A phenylalanine on one strand of the target, the Tubby C-terminal domain-containing protein from Scenedesmaceae, marked the site where a 63-residue minibinder laid its first helix. All structures and binding effects described here were predicted by computation, not measured in a laboratory.

Target sequence: MSGYPPPQAAPAASAAGHAAAAGHAPAGTAQQLVVVSPNFCLPQQVTLVMQESLGAYRNDDFHICDASGTTFFLLKAAPYSVSGRRALLDAYGQPCIHMERKLTSLRGSWQLLRSRDGLQLAVVKPSLSSFTPTIKVMLNDGDDNPDFIIAGDFRAKSFAITQCRSNAVIGRVKKESSHASVNAFLMSQLVGAQKYFVSIEPGVDAAFVVALATLCDEIFHDQQR

Starting binder: MKSPFQRLREAFAIMEDLEASKDYSGLSPEEKAAFRAYKDAPPKDRNYFAIYHLVAKEERERQ

Computed backbone of the complex, before any changes:
């Protein structure tokens, strides 16, 4: 028999008490989803333009920009890496996320790493079902319960990233803008590459959404010539 | 130098100030139309490209 009392210090580990997920959430608190930096969270929805990866073989820099041509992120390819490693850089050229295959994975999982210290930010696991392809995103290593699901038509570049806890869409990818004037303006800015649009919801870390969109492009298309 | 995220935050603040003041006299007709089209669009169809382009141009000219 072990008769000593539990340590009293403190249960104050504060951890778990997330009331928001337990089915009785307080009225909508505007909280940010920070993955890399709160500096990547904006108070309104924004849309960025990405280029389809047509072959990092010759050109390893892909700009991620708005309609005015302002670069928000730069995507660097890693053409010699068997892990498929890529880096997302901020507008100052500093790496913020590294993306790479988990080479020990049986199912072709990917991971997102914070560039400055290598902290694992997320694990990304494609579902290989041919009927309803989806991608599971886990923020914690070793847990197969997804924090986010990516679903839609990946070949058509029409899919959404949904937070499982809240059922809220945090980002969307679309092949074309819903506004014709934006398409004409963008065609004058970028030539040759197919483009797609990534929208990021208010308070959501844009680097996270852009990194996930990049991985979806890698997984379902097509470094093919 | 300001990141594009900082510039977007400033642009959104300018738009909020315009809404609060209701003083659009400093905007060109094209800018007024772009601001109205942005605000009238459903959230899923909002295209900040049009209004951001105009606001970012004004920011550059202020420098």
């Amino acid at each position: 028999m072990s008769g000593y009392p539990p340590p009293q210090a403190a249960p104050a580990a504060s951890a778990a008490g997330h009331a928001a997920a337990a089915g009785h959430a307080p009225a909508g608190t505007a909280q940010q989803l920070v993955v890399v930096s709160p500096n990547f969270c904006l108070p309104q929805q924004v849309t960025l333009v990405m280029q389809e990866s047509l072959g990092a073989y010759r050109n390893d820099d892909f700009h991620i920009c708005d309609a005015s041509g302002t670069t928000f992120f730069l995507l660097k390819a890693a053409p010699y890496s068997v892990s498929g490693r890529r880096a997302l850089l901020d507008a100052y050229g500093q790496p913020c996320i590294h993306m790479e295959r988990k080479l020990t994975s049986l199912r072709g999982s990917w991971q997102l790493l914070r560039s400055r210290d290598g902290l694992q930010l997320a694990v990304v696991k494609p579902s290989l079902s041919s009927f309803t392809p989806t991608i599971k995103v886990m923020l914690n290593d070793g847990d197969d319960n997804p924090d986010f699901i990516i679903a839609g038509d990946f070949r058509a570049k029409s899919f959404a990233i949904t937070q499982c806890r809240s059922n809220a869409v945090i980002g969307r990818v679309k092949k074309e803008s819903s506004h014709a004037s934006v398409n004409a303006f963008l065609m004058s800015q970028l030539v040759g590459a197919q483009k797609y649009f990534v929208s990021i919801e208010p308070g959501v870390d844009a680097a996270f959404v852009v990194a996930l969109a990049t991985l979806c492009d890698e997984i379902f298309h097509d470094q093919q010539r | 130098m300001k990141s594009p995220f900082q510039r977007l935050r400033e642009a959104f603040a300018i738009m909020e100030d315009l809404e609060a003041s209701k003083d659009y006299s400093g905007l060109s007709p094209e800018e007024k139309a772009a601001f109205r089209a942005y605000k009238d669009a459903p959230p899923k169809d909002r295209n900040y490209f049009a209004i951001y382009h105009l606001v970012a141009k004004e920011e550059r000219e202020r420098q």

That phenylalanine was the target's F72, and the binder's P4, F5 and L8 gathered around it. Each variant was built from the best design so far, called the baseline.

## R7K

The binder was altered by R7K, and its predicted grip stayed much as it was. Neither side chain at this helix 1 position made steady contact with the target, and the baseline was kept.

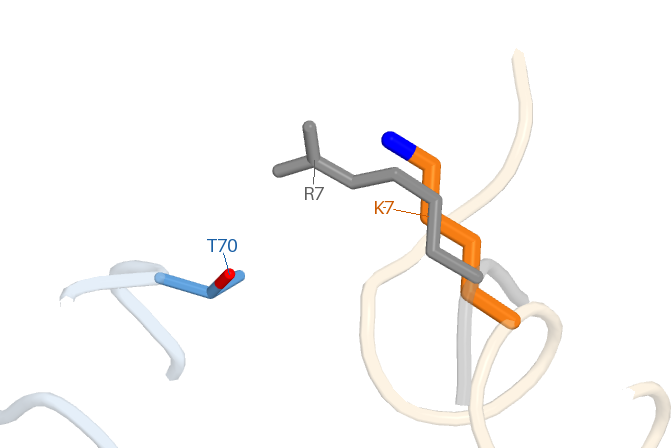
R7K near target T70, with the old side chain in gray, the new one in orange and the target's residues in blue. Dashes in these pictures mark polar contacts in a single prediction; only those that persist from model to model count as bonds in the text.

## F12Y

Following F12Y, the modelled complex was more stable. The helix 1 ring still lay against target P43 and Q44, and tyrosine added a hydrogen bond to the backbone of Q45. The binder also shifted, letting its K44 form backbone hydrogen bonds with target Q45 and T47. Either change may have helped, and this variant became the baseline.

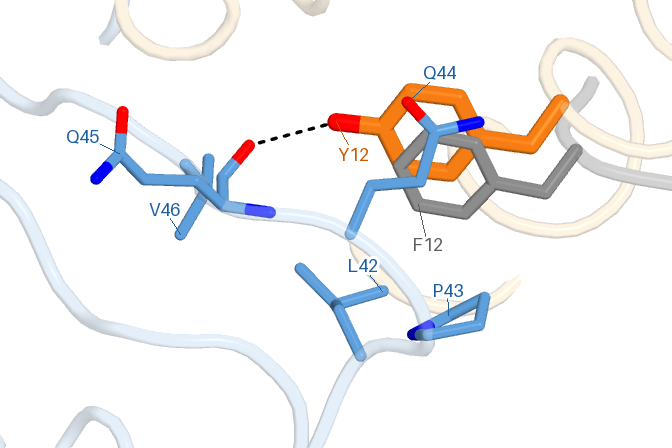
F12Y beside target L42 through V46.

## F49M

Let's talk about F49M. It badly hurt predicted binding and was dropped. In helix 3, F49 had rested on target V182 and L186, but with methionine the binder could not be placed reliably. A flexible chain may have been a poor substitute for a broad ring on that nonpolar surface.

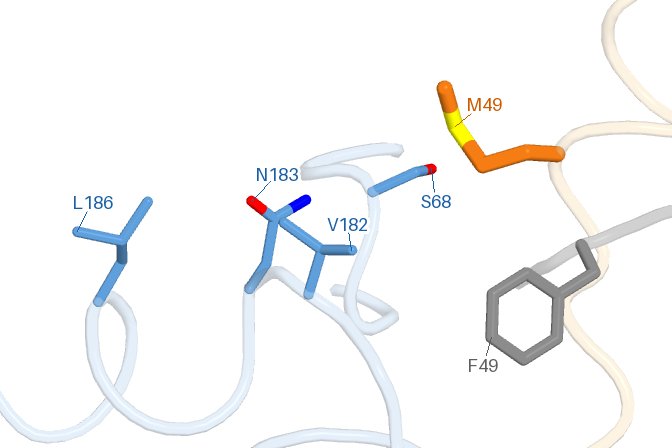
F49M with target S68, V182, N183 and L186.

## R9Y, E16H and Y52S

With R9Y, E16H and Y52S, computed binding came out far weaker than for the baseline, which stayed in place. No dependable arrangement emerged. The binder's R9, in helix 1, had hydrogen-bonded to the backbone of target N39 and C41, while its E16 only grazed target Q44 and its Y52 had no steady partner. Losing arginine was a plausible cause, though not an isolated one.

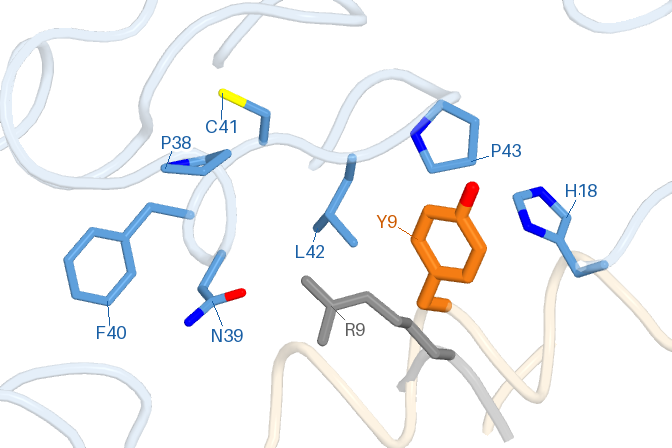
R9Y with target H18 and P38 through P43.

## K44E

In the K44E variant, the predicted bond with the target was far stronger than in the baseline. This helix 3 residue kept its backbone hydrogen bonds to target Q45 and T47, adding a salt bridge with K174 and a hydrogen bond to S178. The binder shifted, and its E16 bonded to target Q44. Simply removing a positive charge near target K174 may have supplied much of the benefit. K44E was carried forward.

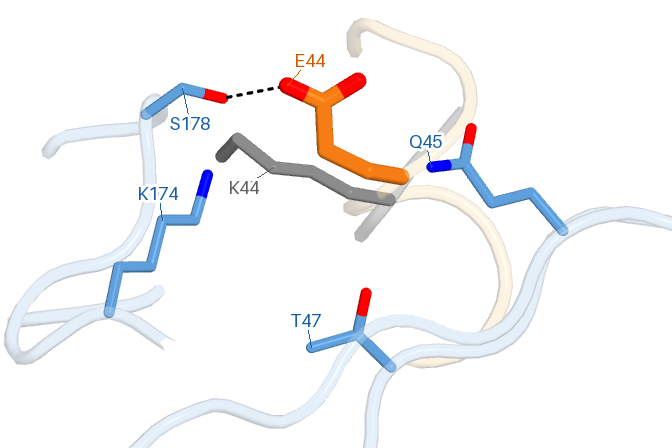
K44E among target Q45, T47, K174 and S178.

## R9P, D45E and I51T

Basically, R9P, D45E and I51T pushed predicted binding sharply downward, and were discarded. Proline lost arginine's hydrogen bonds to the target backbone and may have strained helix 1. In helix 3, E45 reached target K174 but gave up aspartate's bonds to S178 and H179, while T51 settled against target S68. The blame could not be divided among them.

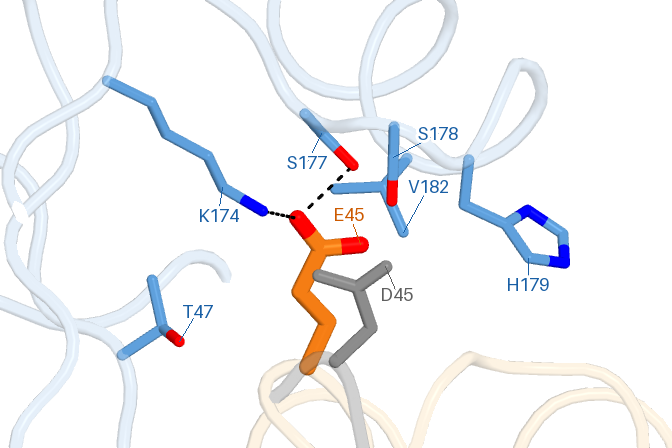
D45E with target K174, S177, S178 and H179.

## K2R, S3F and P4Y

The binder's N-terminal end was altered by K2R, S3F and P4Y, which greatly loosened its modelled grip. S3 had made a backbone hydrogen bond with target Y92, which K2 only brushed, and P4 had nestled against target F72 and A91. The variant had no trustworthy placement, perhaps because the large rings crowded this corner, and it was set aside.

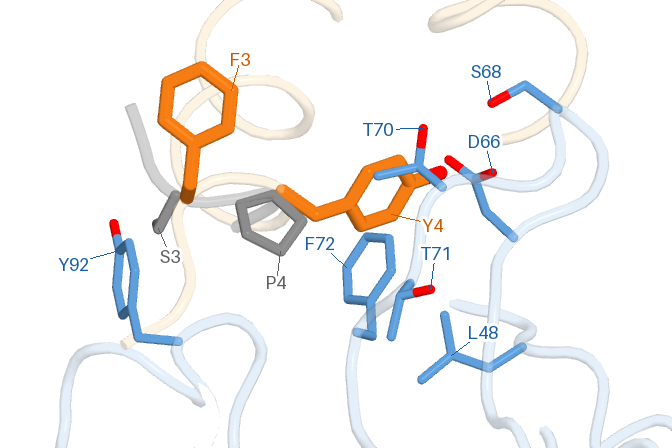
P4Y and S3F laid onto the earlier design's pose, near target T70, T71, F72 and Y92.

## V55R

Following V55R, the computed complex was about equally stable, so valine stayed. Arginine reached from helix 3 to hydrogen-bond with target S68, where valine had made no lasting contact. Meanwhile, binder D45 lost its bond to the backbone of target H179, possibly cancelling the gain.

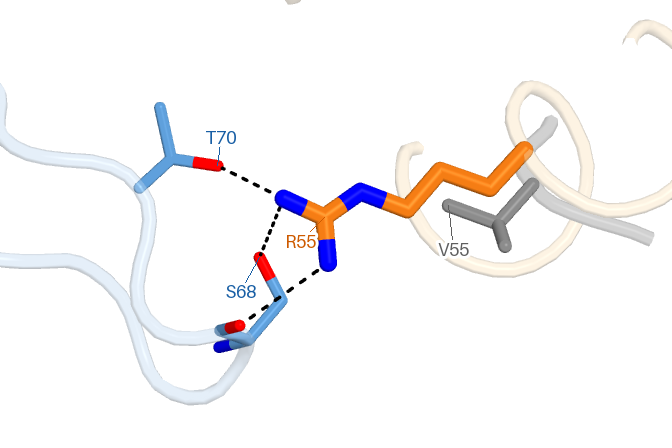
V55R near target S68 and T70.

## R9Y, N47A and Y48A

Consider R9Y with N47A and Y48A. Together they severely hurt predicted binding, left the binder's position uncertain and were not kept. Besides R9, the variant removed two helix 3 side chains: N47 had touched target V46 and bonded to the backbone of T47, and Y48 had leaned on target A67 and V182. Any of these losses could have mattered.

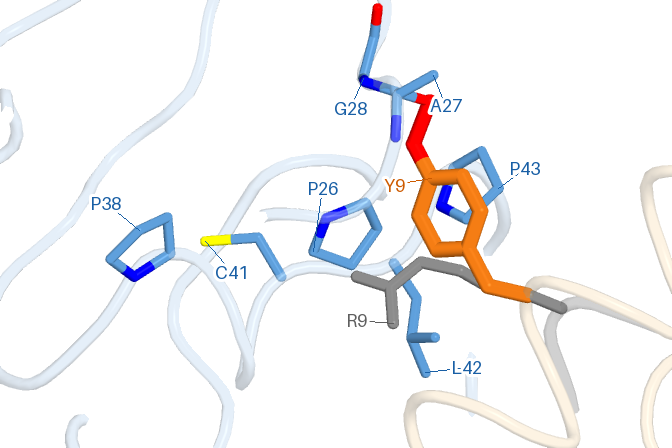
R9Y with target residues including P38, C41, L42 and P43.

## F5A, Y12F and P42L

With F5A, Y12F and P42L, modelled binding came out far weaker, and the baseline stood. Binder F5 had filled a pocket of target F40, L42, F72, F73 and A206, whereas alanine reached only F72. F12 lacked tyrosine's bond to target Q45, and the loop replacement P42L lost contact with target H179. The emptied pocket seemed the likeliest cause, though the effects were entangled.

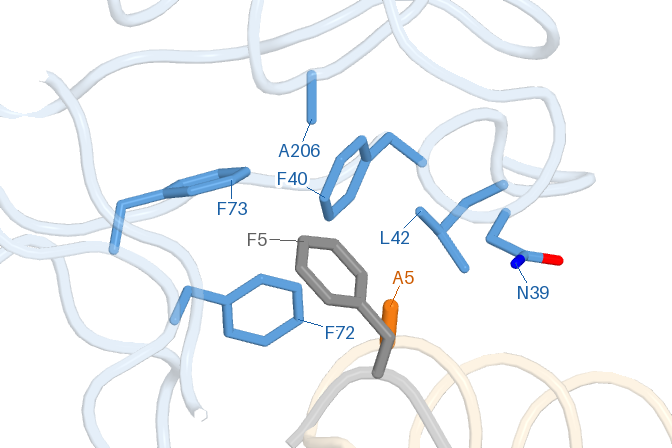
F5A among target F40, L42, F72, F73 and A206.

## E16D

In the E16D variant, the predicted bond was weaker, so glutamate remained. The shorter helix 1 side chain only skimmed target Q44 instead of hydrogen-bonding to it, although binder Y38 picked up a bond there. That exchange did not clearly explain the decline.

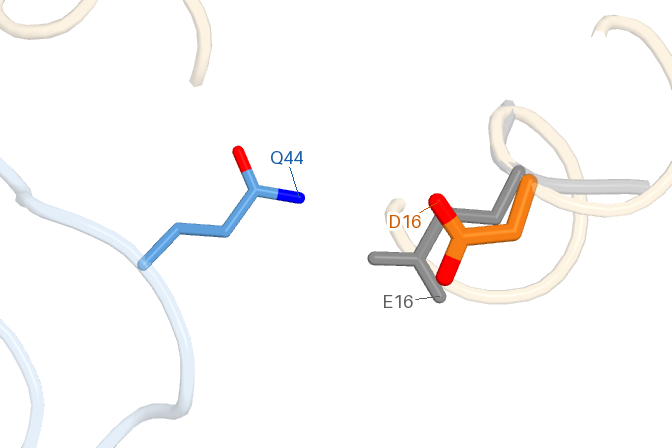
E16D beside target Q44, with the old binder laid onto the new pose.

## N47E

Basically, N47E moved computed binding almost nowhere, and it was not adopted. Glutamate added hydrogen bonds to target Q45 and T47, but binder R9 lost its bonds to the backbone of target P38 and N39. Gains in one place may have been paid for in another.

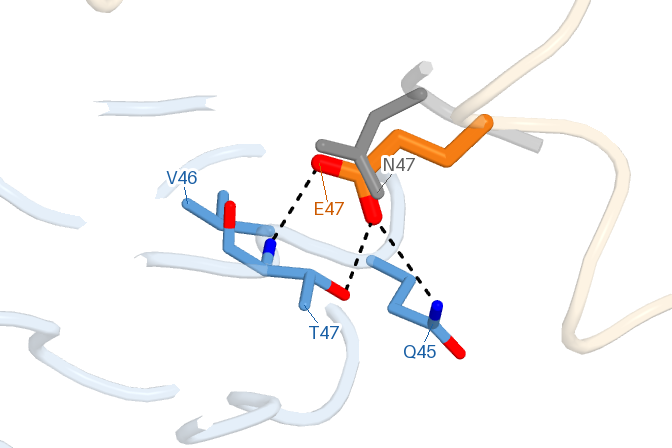
N47E alongside target Q45, V46 and T47.

## F5M

The binder was altered by F5M, and its predicted grip was thereby loosened. Methionine still touched target F40, L42 and F72 but missed F73 and A206, suggesting that it filled the pocket less completely. The binder also shifted, and its D45 lost hydrogen bonds to target S177, S178 and H179. Phenylalanine stayed.

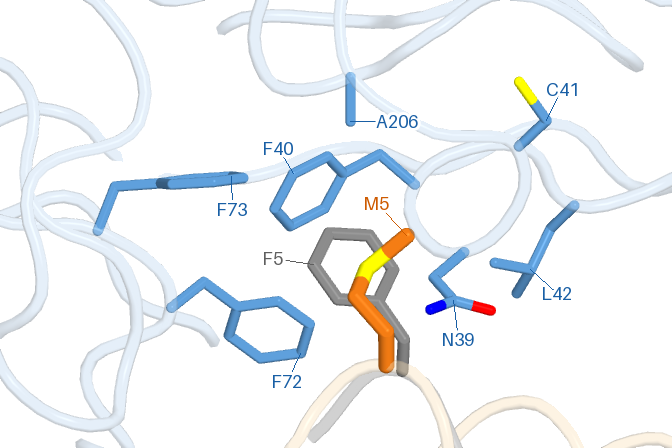
F5M among target F40, L42, F72, F73 and A206.

## L8Y, Y12F and Y48V

Following L8Y, Y12F and Y48V, the modelled complex was more stable. In helix 1, Y8 kept leucine's contacts with target L42 and F72, lost V46 and added a hydrogen bond to D66. F12 gave up the bond to target Q45 but lay against P43, Q44 and V46, while the smaller V48 retained target A67 and released V182. Tyrosine's ring and hydroxyl may have suited the mixed surface facing position 8, but no replacement could be credited alone. All three entered the baseline.

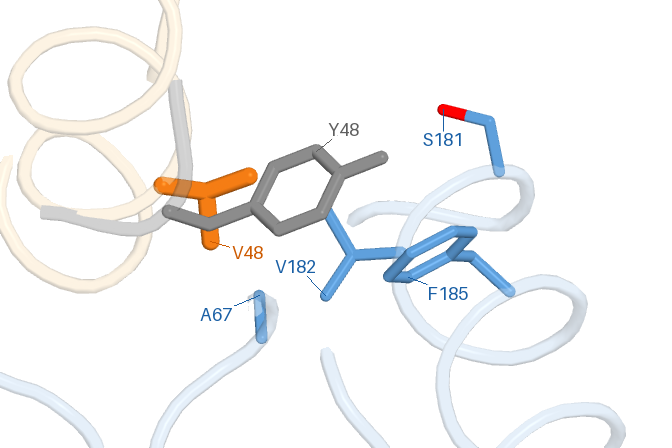
Y48V with target A67, S181, V182 and F185.

## E16G

Let's turn to E16G. It hardly changed predicted binding and was not retained. Glycine gave up the hydrogen bond to target Q44, suggesting that this bond was dispensable here and that aspartate's earlier penalty may have had another source.

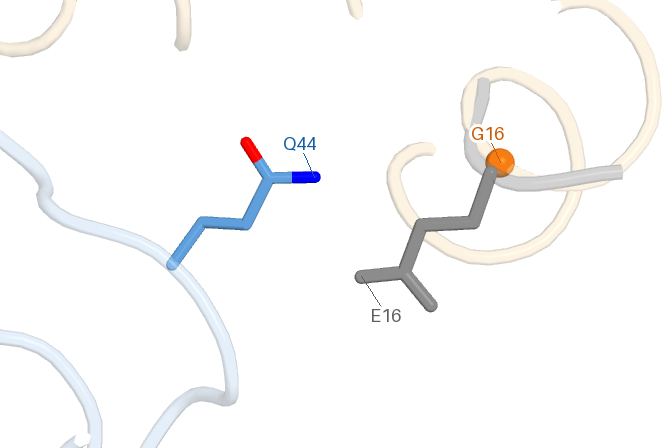
E16G near target Q44.

## F12H

With F12H, computed binding came out far weaker, leaving the baseline unchanged. Histidine hydrogen-bonded to target Q44 but lost P43 and V46, and the binder's E16 and Y38 lost their own bonds to Q44. The smaller, more polar ring probably covered this patch less well than phenylalanine or tyrosine.

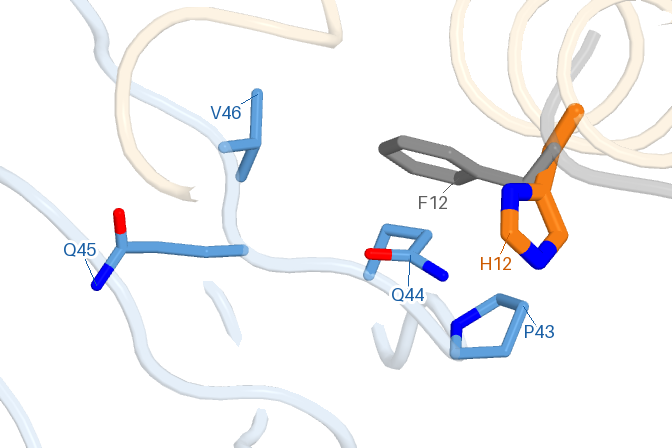
F12H beside target P43 through V46.

## E44V

In the E44V variant, the predicted bond was about as strong as in the baseline, which was kept. Valine preserved the backbone hydrogen bonds to target Q45 and T47 while losing the links to K174 and S178. The earlier gain from K44E may therefore have owed more to removing lysine than to forming a salt bridge.

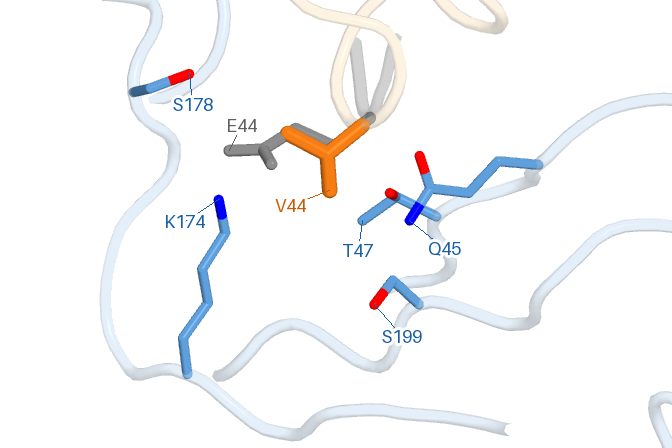
E44V among target Q45, T47, K174 and S178.

## M1Y

Basically, M1Y pushed modelled binding neither up nor down, and methionine stayed. The binder's first residue traded a backbone hydrogen bond with target Y92 for packing against it, apparently an even exchange.

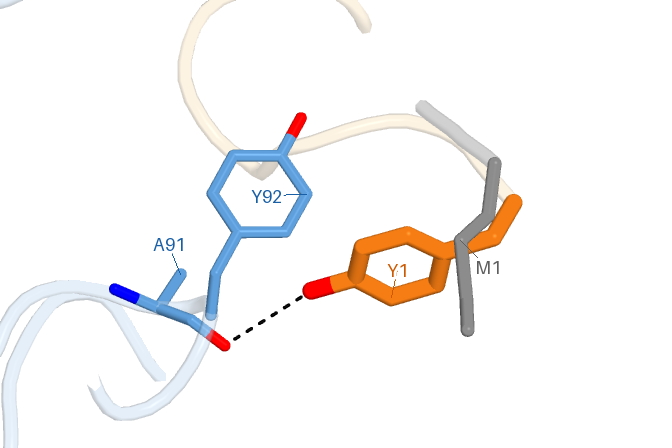
M1Y next to target A91 and Y92.

## What this target wanted

The best design came from the L8Y, Y12F and Y48V variant and was predicted to bind far better than the start. With position 12 back to phenylalanine, its net replacements were L8Y, K44E and Y48V.

Final binder: MKSPFQRYREAFAIMEDLEASKDYSGLSPEEKAAFRAYKDAPPEDRNVFAIYHLVAKEERERQ

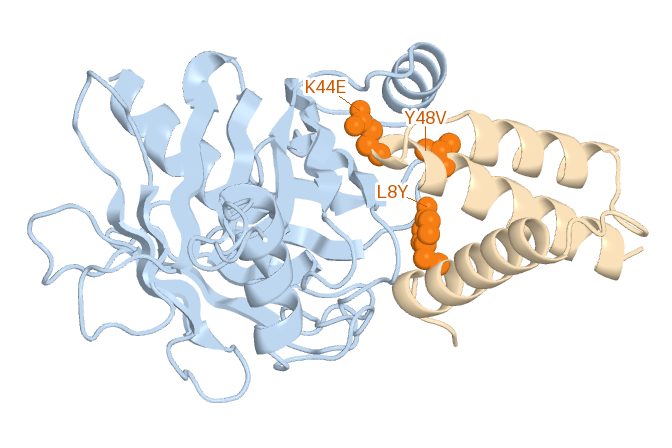
The final complex, with the target in pale blue, the binder in pale orange and side chains that differ from the start as orange spheres.

In the binder's first helix, the predictions favored phenylalanine at 5 for the pocket around target F72, and phenylalanine or tyrosine at 12 against target P43 and Q44. Tyrosine at 8, reaching target D66, and arginine at 9, bonding to the target's loop backbone, were supported only by combined replacements.

In helix 3, they favored glutamate or valine at 44, with backbone bonds to target Q45 and T47, and phenylalanine over methionine at 49, although F49 made no steady contact in the final model. The binder's D45, N47 and V48 also lined the interface, with less certain individual value.

The choices to avoid, by these predictions, were lysine at 44, a smaller or more flexible residue at 5, histidine at 12, aspartate at 16 and, more tentatively, bulky rings at 3 and 4. An extra hydrogen bond alone was no guarantee of better predicted binding.